# Mutations in a nanobody designed against the rice Argonaute 4B PAZ domain

The starting design was a nanobody (VHH) modelled with its CDR3 running alongside a strand of the PAZ domain of protein argonaute 4B from Oryza sativa subsp. japonica.

Target sequence: PVIDFLLANQKVDHPDRIDWQKAKRALKNLRIRTTPVNSEFKIIGLSDRNCNEQMFSLRQRNGNNGDVDEVEVTVYDYFVKNKGIELRYSGNLPCINVGKPKRPTYFPIELCSLIP

Starting design: QVQLVESGGGLVQAGGSLRLSCAASGRTFSDWEMGWFRRAPGKEREFVATISGSGDSTFYTDSVKGRFTISRDHAKNTVSLQMNSLRPEDTAVYYCAADSGAGLSGSGVIEIYWGQGTRVTVSA

The predicted pose of the binder on its target:
Amino acid sequence: PVIDFLLANQKVDHPDRIDWQKAKRALKNLRIRTTPVNSEFKIIGLSDRNCNEQMFSLRQRNGNNGDVDEVEVTVYDYFVKNKGIELRYSGNLPCINVGKPKRPTYFPIELCSLIP
Amino acid sequence: QVQLVESGGGLVQAGGSLRLSCAASGRTFSDWEMGWFRRAPGKEREFVATISGSGDSTFYTDSVKGRFTISRDHAKNTVSLQMNSLRPEDTAVYYCAADSGAGLSGSGVIEIYWGQGTRVTVSA
């Protein structure tokens, strides 16, 4: 798990003590596998806000006539409500960004594991 | 035009079984996560089950584990939900969904297609 890597790397015993500027540099370009669907990505950075506060656009389509409903949702709410995943600790932590700087794609840290 | 059409809903006694089916048309969703959600009267729509694009990974909300099974058929472009040991609290409108997922979008925008729903009523 990415969180275990960060705790060991910074020699701290609690996520509250993690230096996120240092974490961002340590994580950049490392590869991860996400749960539960086991997708693989390369880390490009961290979100500016914690998962409880980091917003992104969710585009929903209800039928065939192009009715598009765009809503802003937090990363936390998307994974909890739309993916049915319980997040035990990562809501108060930055998200892993696997997209691009201007086109971010975010995952809660607790769903990410490093690939050697 | 893209459509997700659910079928298989109905009235069933507690302890019974139903199989829901969702037919997708207008495009393939072979790389998309497919799933089922439900909305009980007076409640928000909630997650029930999801299956990965490949079909290799499934995930369920706790209240349905061991009773519901999600599966998909790429050749028919369908996803199904086998519901066994039904309880009155499973009564809801069930919706099929296709989710592009974070890995398919480089824009930070996740797209979800929703079906119109099929009603399931479980009588005591």

All structures and binding effects described here were computed, not measured. Numbering is sequential along each chain, without an antibody scheme.

Binder Ile110, Ile112 and Trp114 formed backbone hydrogen bonds with target strand residues Ser57, Arg59 and Arg61. Binder Glu33 and Asp99 formed salt bridges with Lys83 on a target helix, while CDR2 lay against target loop residues Pro36 and Val37.

## Ser107→Tyr

Binder Ser107, in CDR3, grazed target Arg103 and Pro104. Tyrosine was predicted to be neutral and was not kept. It packed against target Lys100 and Arg103, but contacts lost along the strand may have offset this.

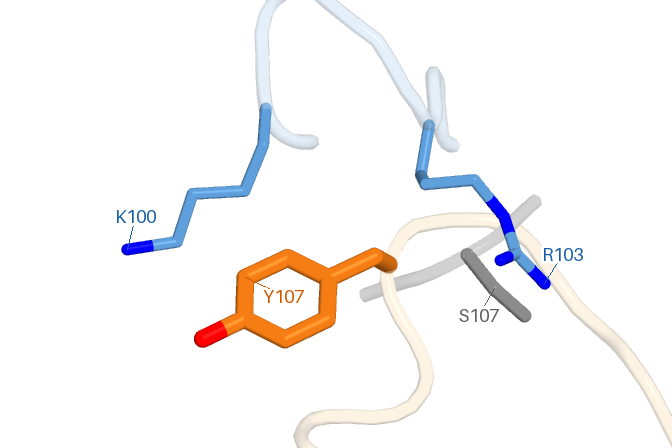
Ser107→Tyr, with the old side chain gray, the new one orange, and target Lys100 and Arg103 blue. These views use one predicted model apiece and draw its polar contacts as dashes; the text counts only contacts that most of the models share.

## Gly106→Asp, Ser107→Glu and Ile112→Asn

In CDR3, the Gly106 backbone hydrogen-bonded to target Arg103, Ser107 lay nearby, and Ile112 rested on target Leu58. The mutant was a poorer predicted binder. Binder Asp106 gained a salt bridge to target Lys100, but binder Asp99 lost its own. Asn112 preserved the backbone pairing, although its polar amide probably suited the target leucine less well.

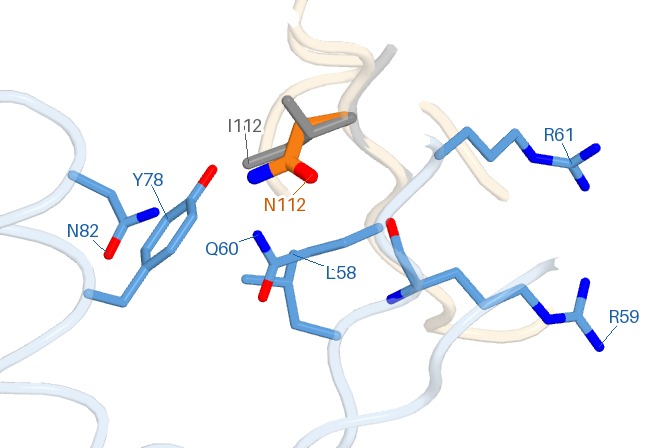
Ile112→Asn beside target Leu58, Arg59, Gln60 and Arg61.

## Ala102→Met, Val109→Ile and Ile110→Val

Binder Ala102 touched target Phe107, Val109 touched target Arg59, and Ile110 lay against target Phe56, Leu58 and Tyr78. Predicted affinity was slightly higher, and this mutant became the working design. Met102 additionally reached target Phe56, Tyr78, Phe79 and Thr105, while the other positions kept their packing partners. Filling this largely aromatic pocket may have helped, though no mutation was tested alone.

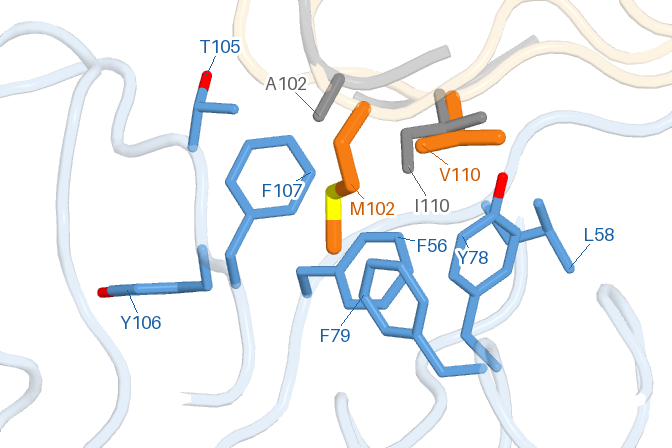
Ile110→Val and Ala102→Met among target Phe56, Leu58, Tyr78, Phe79 and Phe107.

## Asp99→Leu, Gly103→Leu and Ile112→Tyr

Binder Asp99 bonded to target Tyr78 and Lys83, Gly103 skimmed target Phe41, Thr105 and Phe107, and Ile112 contacted target Leu58. The combination was computed to be strongly unfavorable. No reliable pose emerged, so contacts could not explain the result.

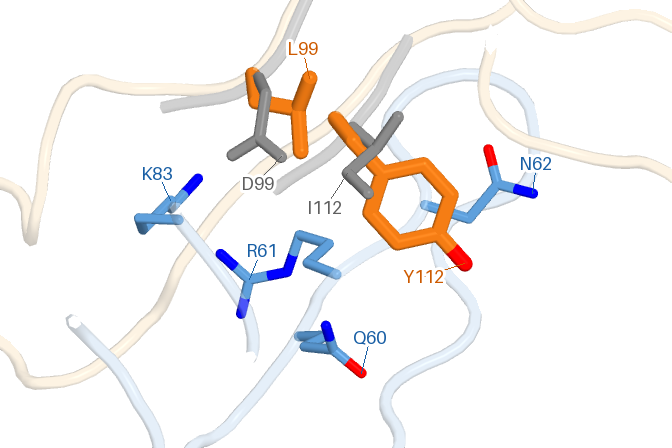
Ile112→Tyr and Asp99→Leu, with the old binder overlaid on the new pose, near target Gln60, Arg61, Asn62 and Lys83.

## Ser52→Ile and Gly103→Glu

In the working design, CDR2 Ser52 had no consistent partner, and CDR3 Gly103 only brushed the target. The mutant was a far better predicted binder and was carried forward. Ile52 packed against target Pro36 and Lys83. Glu103 hydrogen-bonded to target Thr34 and lay against target Val37, Ser39, Phe41 and Phe107. Both larger side chains apparently covered underused surface, but their contributions were not separated.

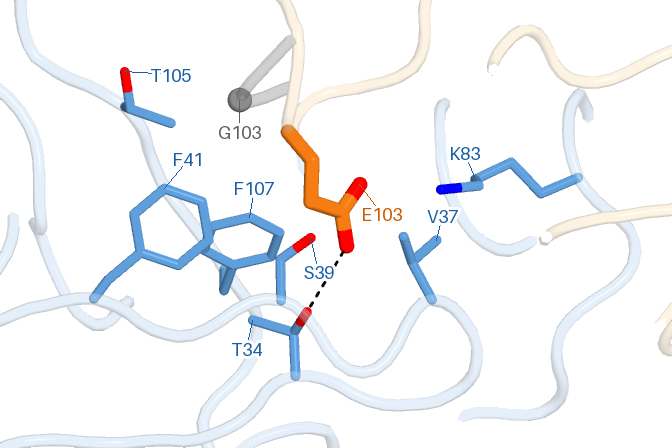
Gly103→Glu with target Thr34, Val37, Ser39, Phe41 and Phe107.

## Phe59→Tyr, Gly108→Val and Ile112→Tyr

Binder Phe59, in CDR2, covered target Pro36, Gly84 and Ile85. Binder Gly108 lightly touched target Phe56, Ser57 and Pro104, and Ile112 met target Leu58. Predicted affinity was far lower, and the binder could not be placed reliably. Both mutants containing Tyr112 behaved this way, suggesting, without proving, that its ring was too bulky.

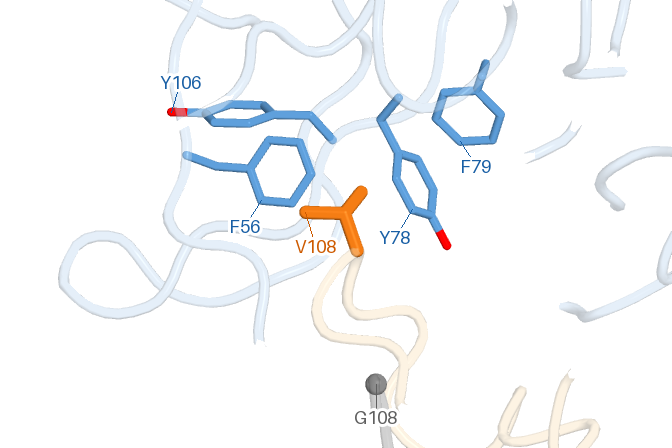
Gly108→Val, with the old binder overlaid on the new pose, near target Phe56, Tyr78, Phe79 and Tyr106.

## Thr50→Trp and Ser57→Ile

In CDR2, Thr50 packed against target Lys83 and hydrogen-bonded to its backbone, while Ser57 touched target Pro36. The pair was predicted to be neutral and was not adopted. Both replacements kept the same partners, though Trp50 lacked the hydrogen bond, so extra bulk seemed to add little.

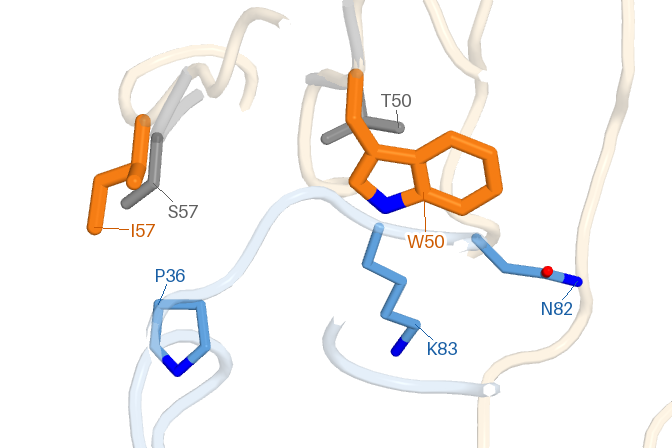
Thr50→Trp and Ser57→Ile near target Pro36, Asn82 and Lys83.

## Glu33→Asp

Binder Glu33, in CDR1, packed against target Lys83 and paired with its charge. Aspartate was computed to be slightly favorable and entered the working design. It kept both interactions, while binder Asp99 regained a salt bridge to that lysine and binder Ile52 reached target Ile85. The shorter acid may have let its neighbors settle more comfortably.

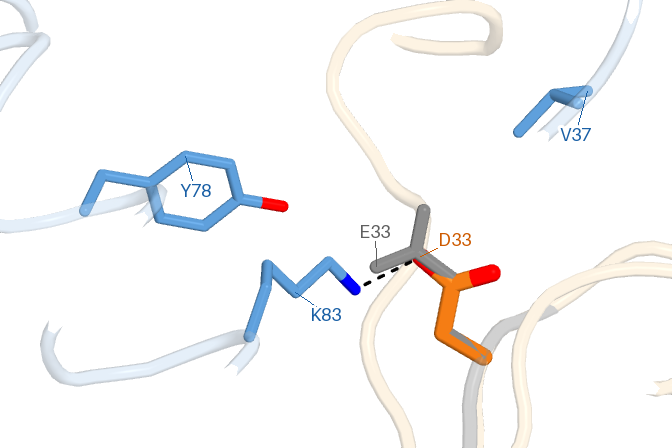
Glu33→Asp with target Val37, Tyr78 and Lys83.

## Met102→Pro, Glu103→Gly and Val110→Ile

Binder Met102 filled the aromatic pocket, Glu103 bonded to target Thr34, and Val110 touched target Phe56, Leu58 and Tyr78. Predicted affinity was about the same, and the working design stood. Ile110 packed similarly, but Pro102 retained only target Thr105, and Gly103 made almost no contact. New hydrogen bonds elsewhere may have compensated; the result cautioned against crediting the earlier large gain to Glu103 alone.

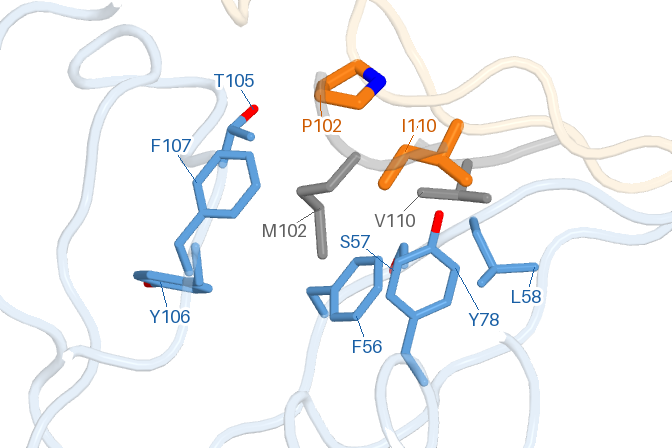
Val110→Ile and Met102→Pro with target Phe56, Leu58, Tyr78 and Thr105.

## Asp99→Met and Ser107→Asp

Binder Asp99 engaged target Tyr78 and Lys83, whereas Ser107 scarcely reached target Arg103. These mutations were predicted to be neutral and were left out. Met99 packed against target Asn82. New salt bridges, from binder Asp107 to target Lys100 and binder Glu103 to target Lys83, plausibly made up for the lost bonds.

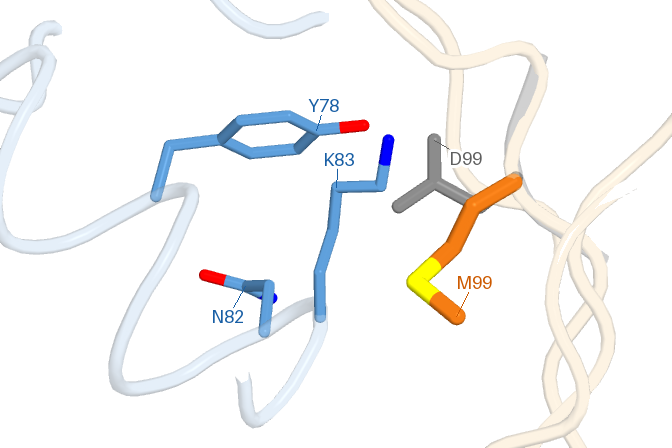
Asp99→Met beside target Tyr78, Asn82 and Lys83.

## Met102→Pro and Ile109→Val

Binder Met102 occupied the pocket, and Ile109 leaned on target Ser57 and Arg59. The mutant was a comparable predicted binder and was not retained. Val109 kept those partners, and Pro102 contacted target Tyr78, Phe79 and Phe107, suggesting that its nonpolar ring could stand in for methionine.

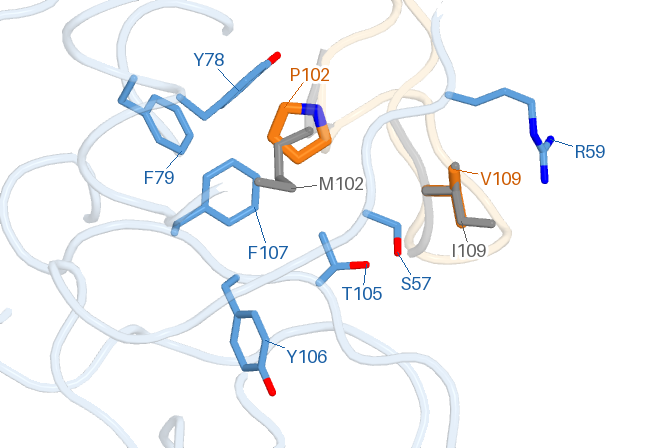
Met102→Pro and Ile109→Val with target Ser57, Arg59, Tyr78, Phe79 and Phe107.

## Thr50→Gln and Met102→Val

Binder Thr50 contacted target Lys83, and Met102 spanned the pocket. Together the mutations were predicted to be deleterious. Gln50 hydrogen-bonded to the lysine without packing against it, and Val102 reached only target Phe79 and Phe107. Since proline had been tolerated with reduced pocket contact, altered packing around CDR2 may also have mattered.

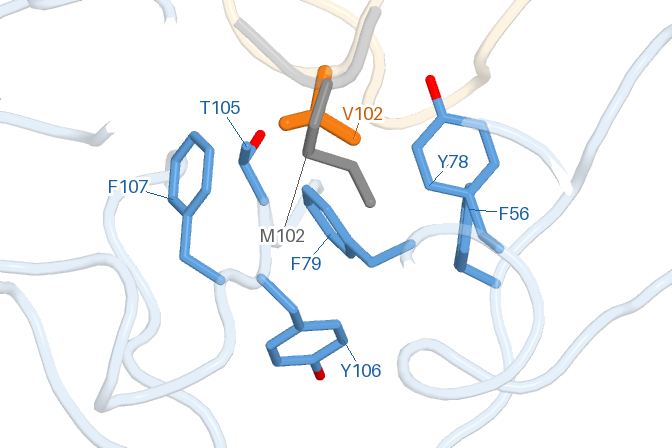
Met102→Val among target Phe56, Tyr78, Phe79 and Phe107.

## Asp33→Gln and Phe59→Trp

Binder Asp33 paired with target Lys83, and Phe59 lay over target Pro36, Gly84 and Ile85. Predicted affinity was essentially unchanged, and neither mutation was kept. Gln33 hydrogen-bonded to the lysine, while Trp59 bonded to its backbone and still covered target Pro36. These bonds perhaps balanced the missing salt bridge.

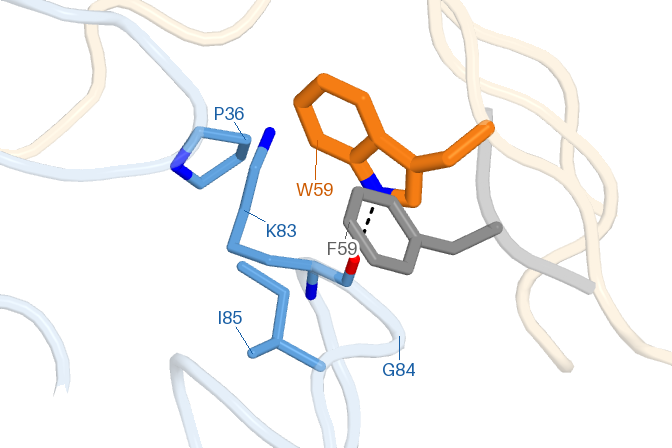
Phe59→Trp near target Pro36, Lys83, Gly84 and Ile85.

## Met102→Arg

Binder Met102 contacted target Phe56, Tyr78, Phe79, Thr105 and Phe107. Arginine was computed to be unfavorable. It left the pocket for target Val37 and Ser39, and binder Glu103 lost its contacts with those residues and target Thr34. The aromatic pocket probably accommodated the long, charged side chain poorly.

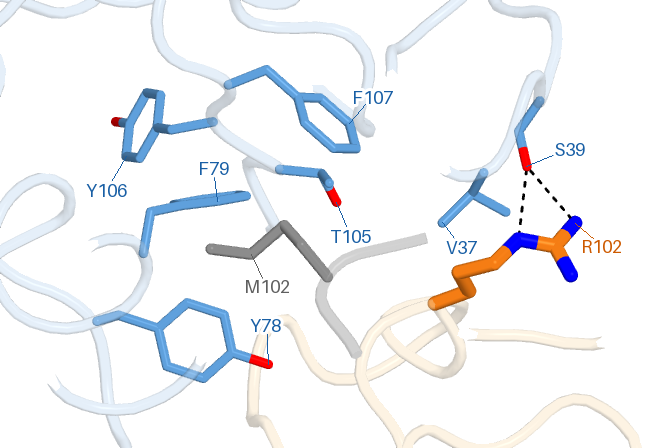
Met102→Arg with target Val37, Ser39, Tyr78, Phe79 and Phe107.

## Phe59→Leu and Ile109→Ser

Binder Phe59 covered the patch around target Pro36, and Ile109 touched target Ser57 and Arg59. Predicted affinity was lower. Ser109 kept its partners, but Leu59 only grazed target Lys83 and Ile85, and binder Thr50 lost hold of that lysine. Losing the aromatic ring was a plausible cause, though not isolated.

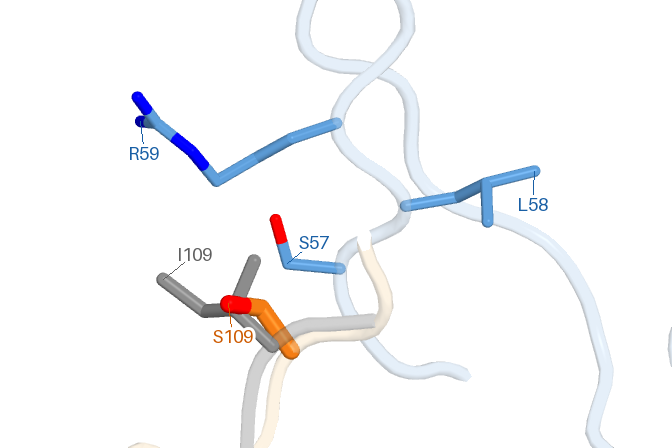
Ile109→Ser beside target Ser57, Leu58 and Arg59.

## Asp99→Arg and Gly101→Phe

Binder Asp99 bonded to target Tyr78 and Lys83, both of which binder Gly101 lightly touched. This mutant was a much poorer predicted binder. The pose shifted, placing Arg99 against target Asn82 and Phe101 against target Val37. Charge repulsion from the lysine, crowding by the new ring, or both may have displaced it.

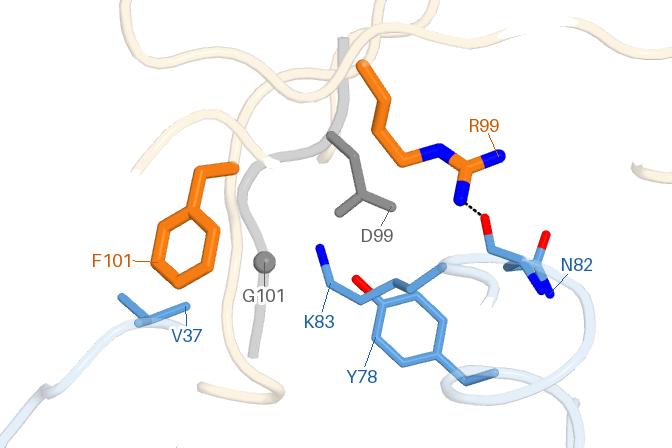
Asp99→Arg and Gly101→Phe with target Val37, Tyr78, Asn82 and Lys83.

## Thr50→His and Phe59→Gln

Binder Thr50 held target Lys83, and Phe59 rested on target Pro36, Gly84 and Ile85. The pair was predicted to be deleterious. His50 reproduced the threonine's contacts, whereas Gln59 hardly reached the target, again suggesting a need for the aromatic ring.

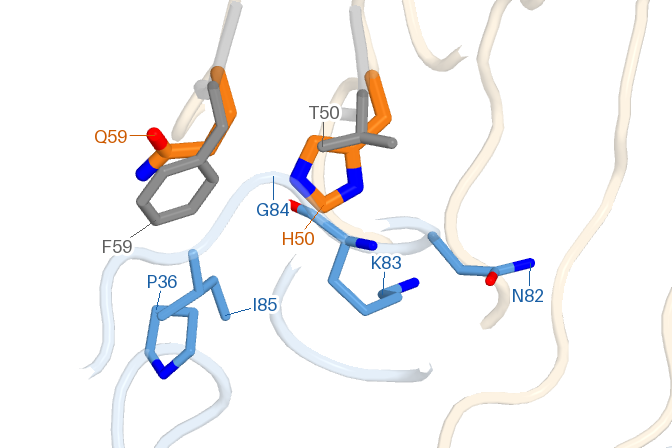
Phe59→Gln and Thr50→His near target Pro36, Lys83, Gly84 and Ile85.

## The final design and what the predictions favor

The best design carried Glu33→Asp, Ser52→Ile, Ala102→Met, Gly103→Glu, Val109→Ile and Ile110→Val. It was a far better predicted binder than the start, with a confidently modelled interface.

Final sequence: QVQLVESGGGLVQAGGSLRLSCAASGRTFSDWDMGWFRRAPGKEREFVATIIGSGDSTFYTDSVKGRFTISRDHAKNTVSLQMNSLRPEDTAVYYCAADSGMELSGSGIVEIYWGQGTRVTVSA

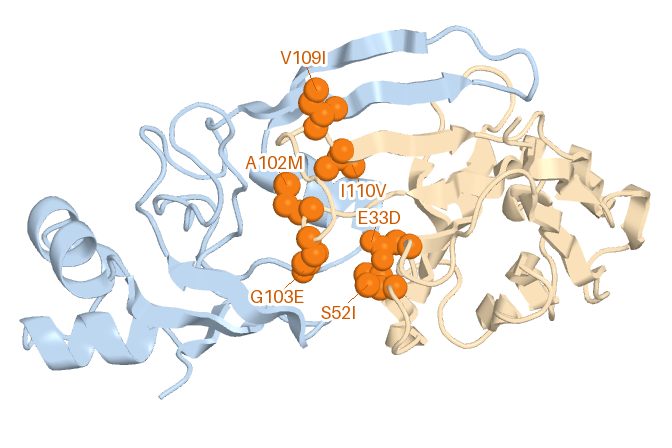
The final complex, with the target pale blue, the binder pale orange and side chains differing from the start as orange spheres.

The predictions favor binder residues 110 to 114 pairing with the target strand, with aliphatic side chains at 110 and 112 against target Leu58. Methionine or proline at binder 102 suits the aromatic pocket, and an aromatic ring at binder 59 suits target Pro36. Binder Ile52 and Glu103 together gave the largest predicted gain. Around target Lys83, acidic or hydrogen-bonding partners are favored, with aspartate slightly ahead of glutamate at binder 33, although individual acids were replaceable alongside other mutations.

The predictions argue against arginine at binder 102. Less certainly, because these mutations came in combinations, they also disfavor tyrosine or asparagine at 112, loss of the ring at 59, Gln50 with Val102, and Arg99 with Phe101.